The surface this nanobody covers on the AlpA family phage regulatory protein from Dyella monticola is a patchwork of loops and short stretches of helix. It takes in the start of the chain and mixes greasy side chains with polar and charged ones. Every structure and binding change described here is a computer prediction rather than a laboratory observation.

The target sequence: MTLPVYVRAADIYTNRKANKIGLLPISRSTWWEWVSAGKAPKPIKLSSRVTAWRTAEVLAFAESQSGVGA

The starting nanobody: QVQLVESGGGSVQAGGSLRLSCVASGDIDRILIRGWFRQAPGKEREGVAALLLALRIPYYADSVKGRFTVSLDNAKNTVYLQMNSLKPEDTALYYCAARNGFRRSFLSEEKYNYWGQGTQVTVSA

This is the structural model for those sequences.
């Protein structure tokens, strides 16, 4: 099994209008609120225009929020 | 409170193909992995394939790699199992299942919270 090293915000939040389930069942705005409040994994700048998160950190974070999936 | 409904089962001769469908409804936003399991007569139920929905990353049992493909249609909330080059050993009751956790073993049936009723696949020699 090979997972990407990094994921972008669009892979993390859920977009109900697009019928796209992300790694977390939260909206785009909630994800960015959590990031800005320091409650989510810290973003990594892959370049001046590319922000990402380490996949392993997002998955660990998702399990800590789920309670069921841990 | 997620409902899963399988369809597409049937009888085929060895070497043939079938496509199974699994439609999900209800509170699906927390469903992160959709899987397929099967149970042949007299055997334990085993994992066949799984899909991490957010990243579209599939995982397969060794016995089906290269022959089966799992895919997702977001618009229909439907996961498919395309089964090619079918063998008599593939004869089983096939279940779709869903889970909201991320453990590395995507084929561990005890991690799955929601299950369909099953659809029969019969492969004759």
């Amino acid at each position: 099994m090979t997972l990407p090293v990094y994921v972008r915000a669009a892979d993390i939040y859920t977009n109900r209008k697009a019928n796209k389930i992300g790694l977390l069942p939260i909206s785009r705005s909630t994800w960015w609120e959590w990031v800005s409040a320091g409650k989510a994994p810290k973003p990594i700048k892959l370049s001046s225009r590319v922000t990402a998160w380490r996949t392993a950190e997002v998955l660990a974070f998702a399990e800590s929020q789920s309670g069921v999936g841990a | 409170q997620v409902q899963l409904v399988e369809s597409g089962g049937g009888s085929v001769q060895a070497g043939g193909s079938l496509r199974l469908s699994c439609v999900a409804s209800g509170d699906i936003d927390r469903i992160l992995i959709r899987g397929w399991f099967r149970q042949a007569p007299g055997k334990e139920r085993e994992g066949v394939a799984a899909l991490l929905l957010a990243l579209r990353i599939p995982y397969y049992a060794d016995s089906v790699k290269g022959r089966f493909t799992v895919s997702l249609d977001n618009a229909k909330n439907t996961v498919y199992l395309q089964m090619n080059s079918l063998k008599p050993e593939d004869t089983a009751l096939y279940y779709c299942a869903a889970r909201n956790g991320f453990r590395r073993s995507f084929l561990s049936e005890e991690k799955y919270n929601y299950w369909g009723q099953g659809t029969q696949v019969t492969v004759s020699a």

Residues are numbered sequentially along each chain, without an antibody numbering scheme. Each step makes one or more replacements in the parent sequence, meaning the best design so far.

What happens when the binder's Ala54 becomes valine? This CDR2 alanine rests against the target's Gly22 and Leu23. Ala54Val underperforms in silico, and the variant cannot be placed on the target with any certainty. Alanine probably fits a tight space beside that loop, with little room for a branched side chain.

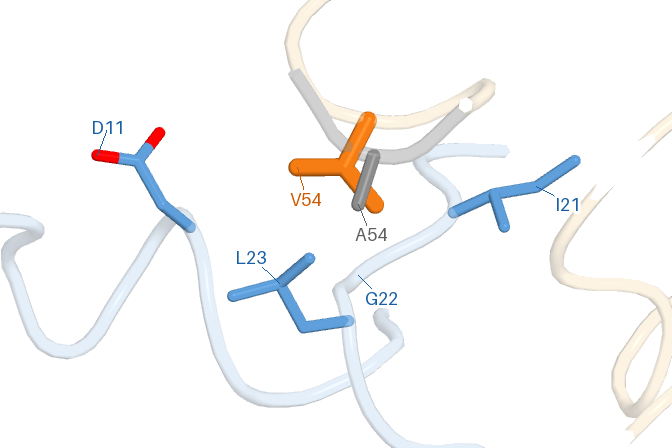
Ala54Val near the target's Asp11, Ile21, Gly22 and Leu23, with the old side chain in gray, the new one in orange and target residues in blue. Only one of the repeated predictions is pictured each time, with dashes for its possible hydrogen bonds; the text follows the consensus of the predictions, so the two can differ.

How does a charge reversal in CDR3 fare? Arg104Asp changes a binder residue that has no lasting contact with the target. Predicted binding is weaker, and no reliable pose emerges. The contacts offer no explanation, though the arginine might influence the loop's shape or overall charge.

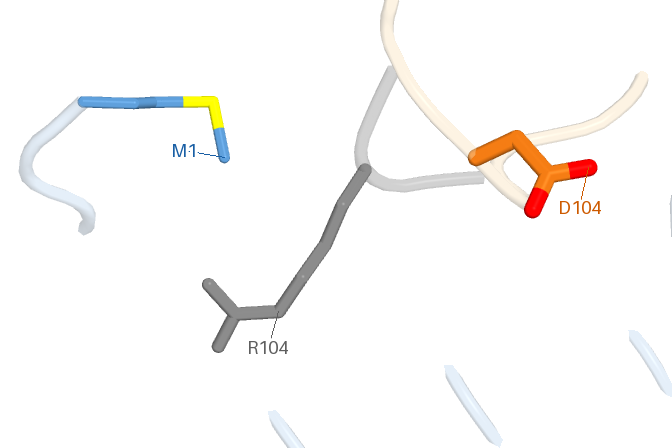
Arg104Asp, overlaid on the earlier design's pose, with the target's Met1.

What does an aromatic ring do at CDR1 position 31? Ile31Tyr replaces a side chain that only grazes the target's Ile21. The variant outperforms in silico and becomes the parent sequence. Yet the tyrosine finds no regular partner, and the binder's Arg30 loses contact with the target's Pro25, so the contacts do not account for the gain.

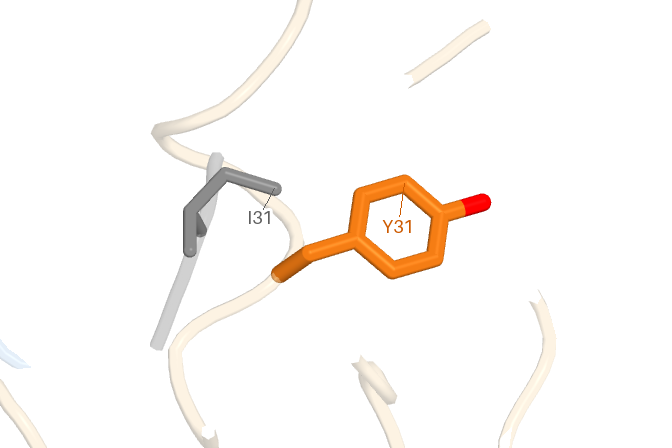
Ile31Tyr, with no target residue close enough to be drawn.

How does the binder respond to Phe102Ala? This CDR3 phenylalanine lies against the target's Leu59 and Glu63, with a backbone hydrogen bond to the latter. Predicted binding is far weaker with alanine, and the pose becomes uncertain. A methyl group presumably cannot cover the hydrophobic surface that the ring does.

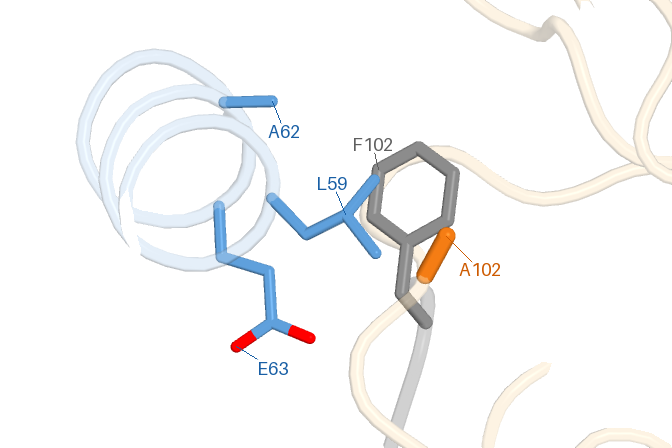
Phe102Ala beside the target's Leu59, Ala62 and Glu63.

What about Gly101Arg, one position earlier? The glycine only brushes the target's Glu63. Here predicted binding is stronger, and the replacement is kept. Arg101 forms a salt bridge with Glu63, while the binder's Arg103 gives up its own. The binder's Arg30, Leu53 and Phe106 also gain contacts with the target's Ser66, Ile21 and Met1, respectively. The benefit may come from a better placed positive charge, from this wider settling, or both.

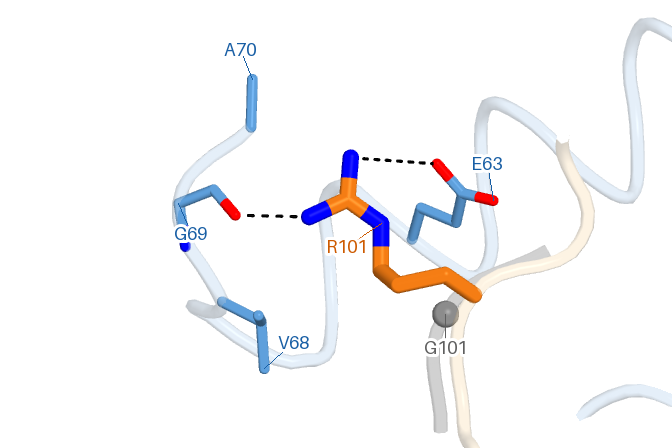
Gly101Arg with the target's Glu63, Val68, Gly69 and Ala70.

How does leucine compare with phenylalanine at position 102? Phe102Leu keeps a hydrophobic side chain at the spot that meets the target's Leu59 and Glu63. It underperforms in silico. Leucine still reaches Leu59 but loses Glu63, backbone hydrogen bond included. The binder also lets go of the target's Ser66 and Ile21, and its Tyr59 loses a hydrogen bond to the backbone of the target's Thr2. Hydrophobicity alone seems insufficient here.

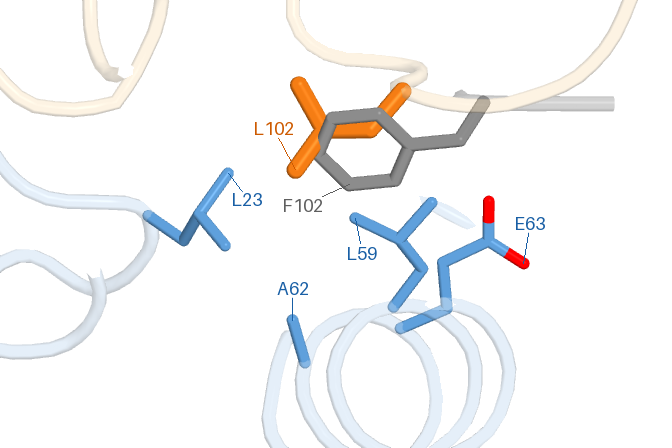
Phe102Leu among the target's Leu23, Leu59, Ala62 and Glu63.

And methionine? Phe102Met offers a long, flexible chain in place of the ring that touches the target's Leu59 and Glu63. Predicted binding is much weaker. Only the Leu59 contact survives at this position, and the binder's Arg30 leaves the target's Ser66. A rigid, flat side chain may be needed to hold the backbone where it can bond to Glu63.

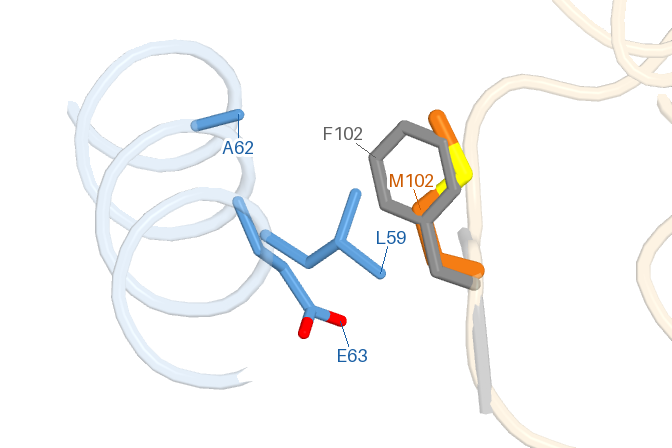
Phe102Met next to the target's Leu59, Ala62 and Glu63.

What follows when Asp29Tyr and Tyr31Val are made together in CDR1? Asp29 has a salt bridge to the target's Arg16 and touches its Pro25, while Tyr31 has no stable contact. The pair outperforms in silico, and both are carried forward. Tyr29 lies against the target's Thr14, Arg16 and Ile21 and hydrogen bonds to Asn19, whereas Val31 just skims Ile21.

The pose shifts as well. The binder's framework residues Asn74 and Asn77 gain hydrogen bonds to Asn19, and its Arg30 moves from Ser66 to Pro25, while the Leu53 contact with Ile21 and the Tyr59 bond to Thr2 disappear. A broad ring may suit this target loop better than a small charge, but the two replacements cannot be credited separately.

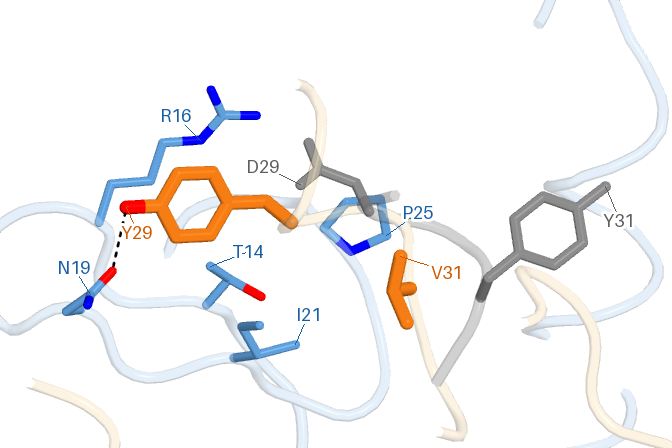
Asp29Tyr and Tyr31Val with the target's Thr14, Arg16, Asn19, Ile21 and Pro25.

How does Phe102Leu behave in the shifted pose? The phenylalanine now touches the target's Leu59 and retains its backbone bond to Glu63. The variant underperforms the parent sequence in silico. Leucine reaches the target's Leu23, Leu59 and Ala62 but lacks the Glu63 bond. Among other rearrangements, the binder's Leu32 loses Leu23 and its Asn77 loses Asn19. Touching more residues apparently does not make up for the ring's fit.

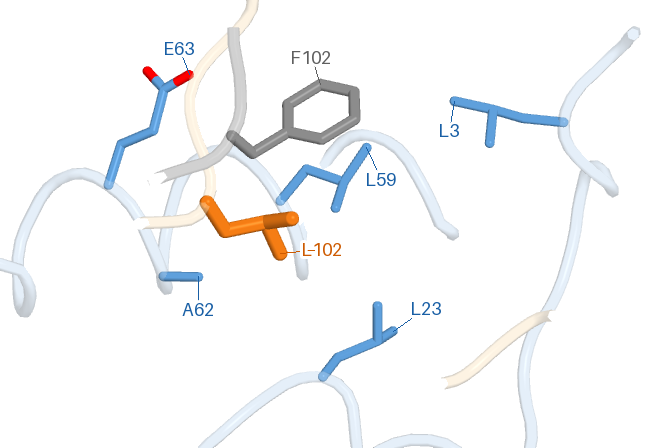
Phe102Leu surrounded by the target's Leu3, Leu23, Leu59, Ala62 and Glu63.

What is the joint effect of Tyr29Phe, Arg30Thr, Arg34Val and Phe102Ile? In the parent sequence, Tyr29 holds the target's loop around Arg16 and Asn19, Arg30 touches Pro25, Arg34 has no regular partner, and Phe102 meets Leu59 and Glu63. Predicted binding comes out weaker. Phe29 covers the same loop without the hydrogen bond, and Thr30 and Val34 make no lasting contact. Ile102 keeps only Leu59, although the binder's Arg103 regains its salt bridge to Glu63. Earlier steps make position 102 a suspect, but this variant cannot isolate it.

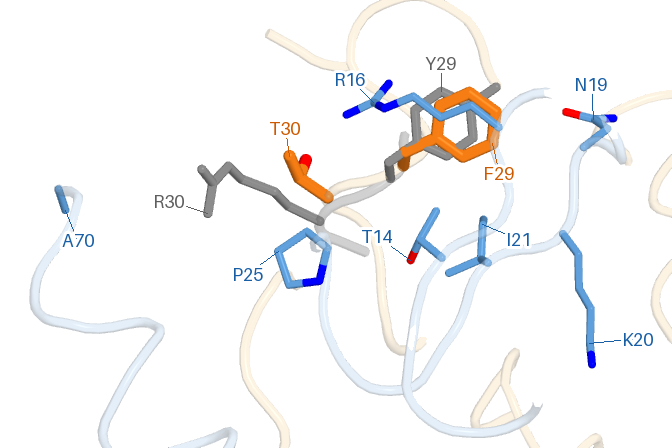
Tyr29Phe and Arg30Thr near the target's Thr14, Arg16, Asn19, Ile21 and Pro25.

What does trimming one carbon from CDR2 do? Ile57Val shortens a side chain that contacts the target's Met1 and Leu3. Predicted binding is essentially unchanged, so the parent sequence stays. Valine keeps Leu3 and drops Met1, suggesting that this particular touch on Met1 contributes little.

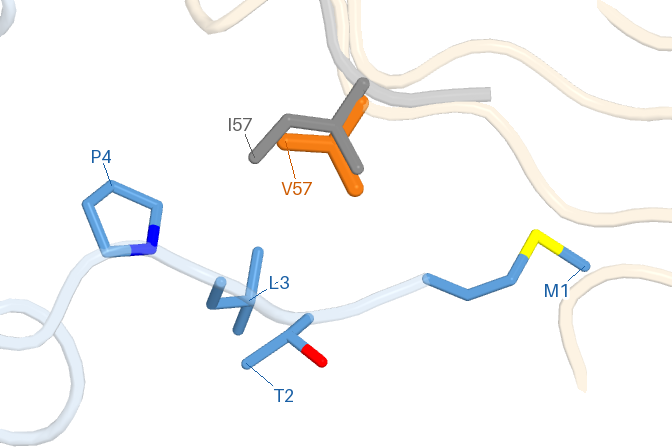
Ile57Val beside the target's Met1, Thr2, Leu3 and Pro4.

Where do Tyr29Gln, Ile57Met, Tyr59Leu and Arg101Leu lead, spread across all three CDRs? Tyr29 sits on the target's Arg16 loop, Ile57 on Met1 and Leu3, Tyr59 on Met1, and Arg101 now on Ser66. The combination underperforms by a wide margin in silico and yields no trustworthy pose. It removes two rings and a charge at once, so the cause cannot be assigned to any one replacement.

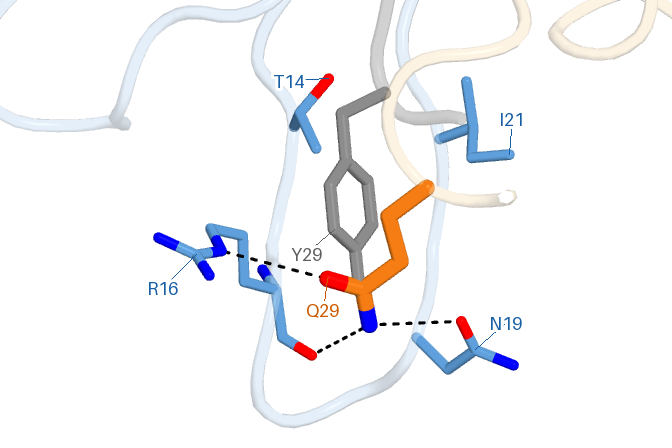
Tyr29Gln with the target's Thr14, Arg16, Asn19 and Ile21.

How does a positive charge fare at position 29? Tyr29Arg replaces the ring that covers the target's Thr14, Arg16 and Ile21 and bonds to Asn19. Predicted binding is far weaker. The new arginine touches only Arg16. Losing the ring's broad coverage and bringing like charges together are both plausible causes.

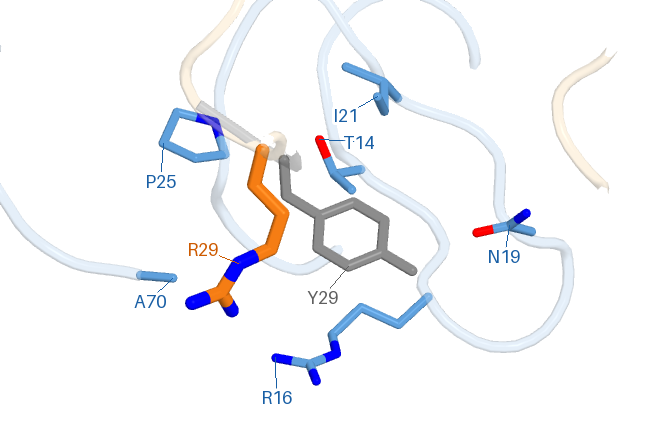
Tyr29Arg near the target's Thr14, Arg16, Asn19, Ile21 and Pro25.

What does an added hydroxyl do in CDR3? Phe106Tyr alters a residue with no consistent target contact in this parent sequence. The two perform about equally in silico, and the replacement is not kept. Tyrosine finds no partner either, which probably explains the tie. Elsewhere the binder's Asn74 settles against the target's Asn19 and its Arg101 recovers the Glu63 salt bridge, without a clear benefit.

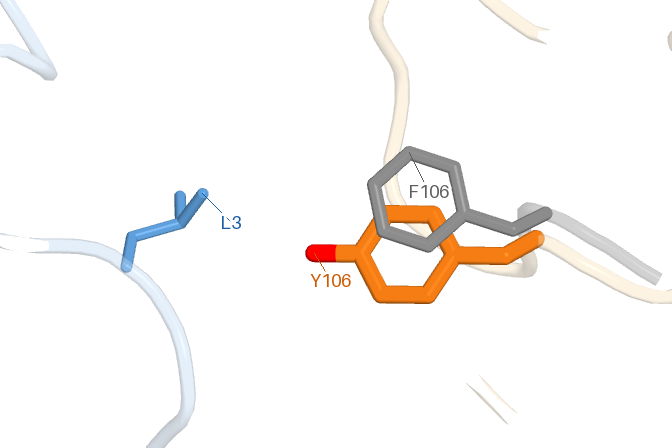
Phe106Tyr with the target's Leu3.

What does Phe102Ile do on its own? The outgoing phenylalanine has its contact with the target's Leu59 and its backbone bond to Glu63. Predicted binding is weaker. Isoleucine retains Leu59 without that bond, and the binder's Arg30 slips off the target's Pro25. This replacement could therefore be enough to explain the decline of the earlier combination that contained it.

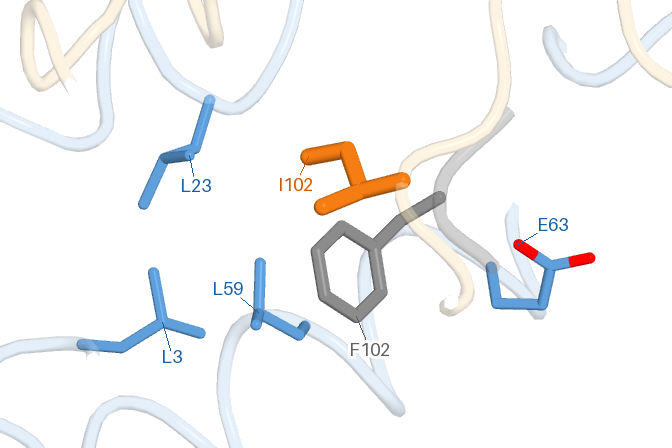
Phe102Ile among the target's Leu3, Leu23, Leu59 and Glu63.

How do Tyr29Phe, Arg30Thr and Arg34Val fare alongside Ile57Val? Beforehand, Tyr29 holds the target's Arg16 loop, Arg30 touches Pro25, Arg34 has no stable partner, and Ile57 meets Met1 and Leu3. This set outperforms in silico and becomes the parent sequence. Phe29 lies against the target's Thr14, Arg16, Asn19 and Ile21, Val57 reaches both Met1 and Leu3, and Thr30 and Val34 have no steady partners. The tyrosine's hydrogen bond thus looks dispensable. Since Ile57Val alone was neutral, the other three probably contribute, though the contacts do not reveal how.

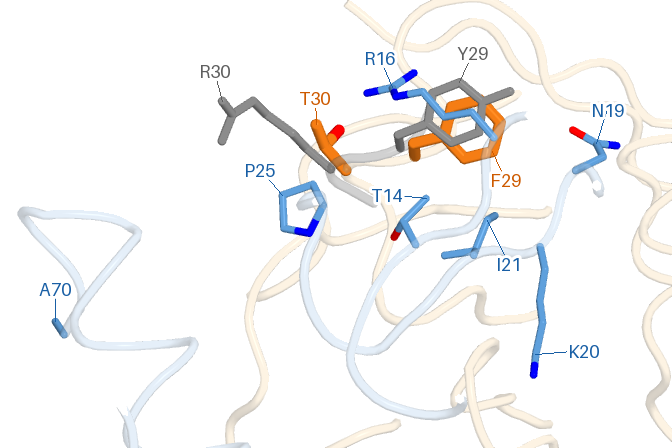
Tyr29Phe and Arg30Thr beside the target's Thr14, Arg16, Asn19, Ile21 and Pro25.

What does Phe102Ile do in this new setting? The ring now spans the target's Leu3 and Leu59, with the backbone bond to Glu63 intact. The variant underperforms heavily in silico. Isoleucine touches the target's Leu23, Leu59 and Ala62, but neither Leu3 nor Glu63. The larger penalty may reflect the extra reach the ring has in this parent sequence.

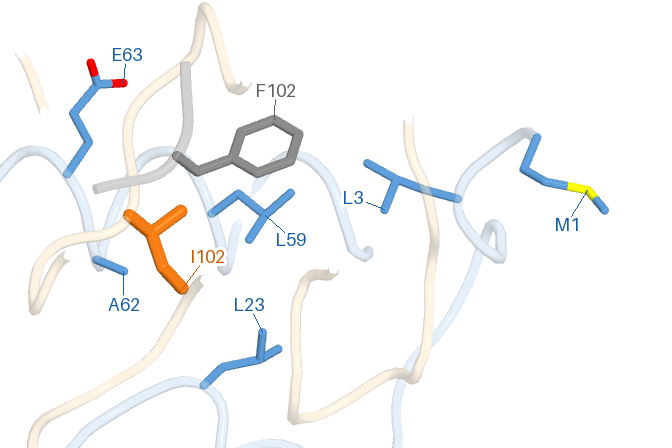
Phe102Ile with the target's Leu3, Leu23, Leu59, Ala62 and Glu63.

What if Leu32Val, Ile33Ala and Arg56Asn accompany Phe102Ile? Leu32 rests on the target's Leu23, Ile33 and Arg56 have no lasting contacts, and Phe102 engages Leu3, Leu59 and Glu63. Predicted binding is weaker than the parent sequence's. Val32 only grazes the target's Gly22 and Leu23, Ala33 has no partner, Asn56 brushes Met1, and Ile102 meets Leu59 and Ala62. The binder's Val57, Tyr59 and Phe106 all lose Met1. The drop is smaller than with Phe102Ile alone, so the other replacements may partly compensate, for reasons the contacts leave unclear.

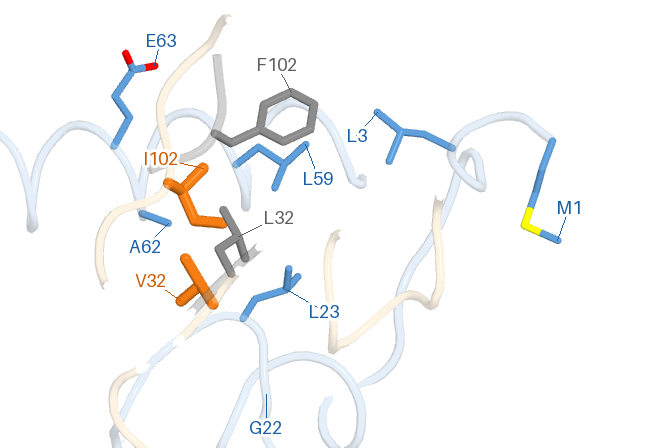
Phe102Ile and Leu32Val near the target's Leu3, Gly22, Leu23, Leu59, Ala62 and Glu63.

How does the binder take Tyr59Trp, Arg101Glu, Arg103Val and Phe106Glu together? Its Tyr59 and Phe106 both touch the target's Met1, Arg101 lightly brushes Glu63, Ser66, Val68 and Ala70, and Arg103 has no regular partner. The variant underperforms in silico. Trp59 keeps Met1, but Glu101, Val103 and Glu106 only skim the target's Ser66, Glu63 and Met1, respectively. Val57 loses Met1, and Phe102 loses both Leu3 and its bond to Glu63. A more negative CDR3 may sit poorly beside that glutamate, though no single replacement can be blamed.

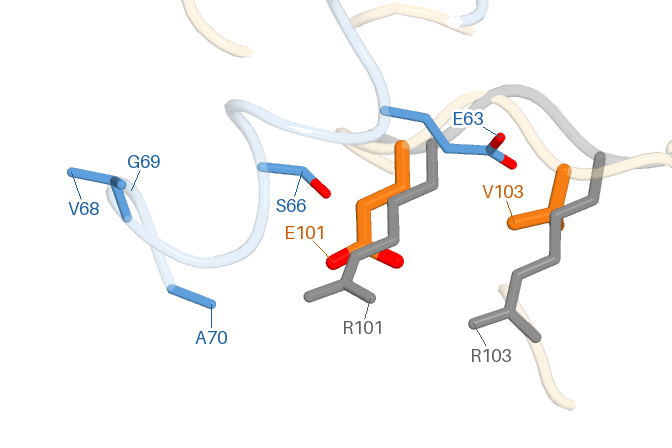
Arg101Glu and Arg103Val with the target's Glu63, Ser66, Val68, Gly69 and Ala70.

The best design overall is the one produced by the step combining Tyr29Phe, Arg30Thr, Arg34Val and Ile57Val. Relative to the start, it carries Asp29Phe, Arg30Thr, Ile31Val, Arg34Val, Ile57Val and Gly101Arg. Its predicted binding is far stronger than the starting nanobody's, and its modelled interface is of moderate confidence.

Its sequence: QVQLVESGGGSVQAGGSLRLSCVASGDIFTVLIVGWFRQAPGKEREGVAALLLALRVPYYADSVKGRFTVSLDNAKNTVYLQMNSLKPEDTALYYCAARNRFRRSFLSEEKYNYWGQGTQVTVSA

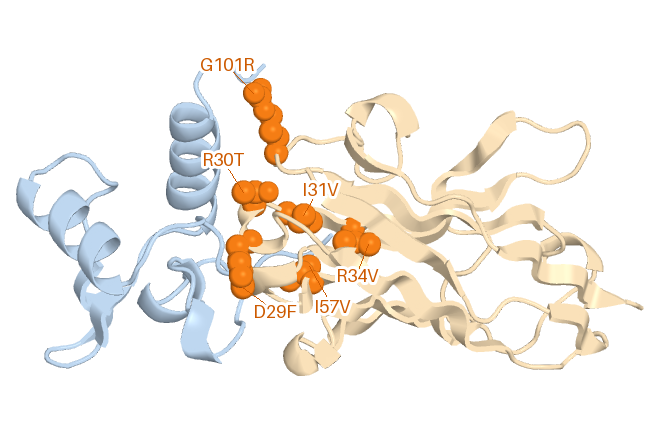
The whole final complex, with the target in pale blue, the binder in pale orange and side chains that differ from the start as orange spheres.

For this target, the predictions favor two aromatic anchors on the binder. One is Phe102, lying against the target's Leu3 and Leu59 with a backbone hydrogen bond to Glu63. The other is phenylalanine or tyrosine at position 29, covering the target's Thr14, Arg16, Asn19 and Ile21, with the binder's Asn74 and Asn77 hydrogen bonding to Asn19.

Around these anchors, the modelled interface is mostly hydrophobic. The binder's small Ala54 fits against Gly22 and Leu23, its Leu32 meets Leu23, and its Leu55, never varied, covers Pro4, Val7, Asp11 and Leu23. Valine or isoleucine at binder position 57, along with Tyr59 and Phe106, covers the start of the target chain. Arginine is favored over glycine at position 101, although its salt bridge comes and goes.

The predictions argue against alanine, leucine, isoleucine or methionine at binder position 102, arginine at 29 and valine at 54. They also discourage aspartate at 104 and, more tentatively, other added negative charge in CDR3.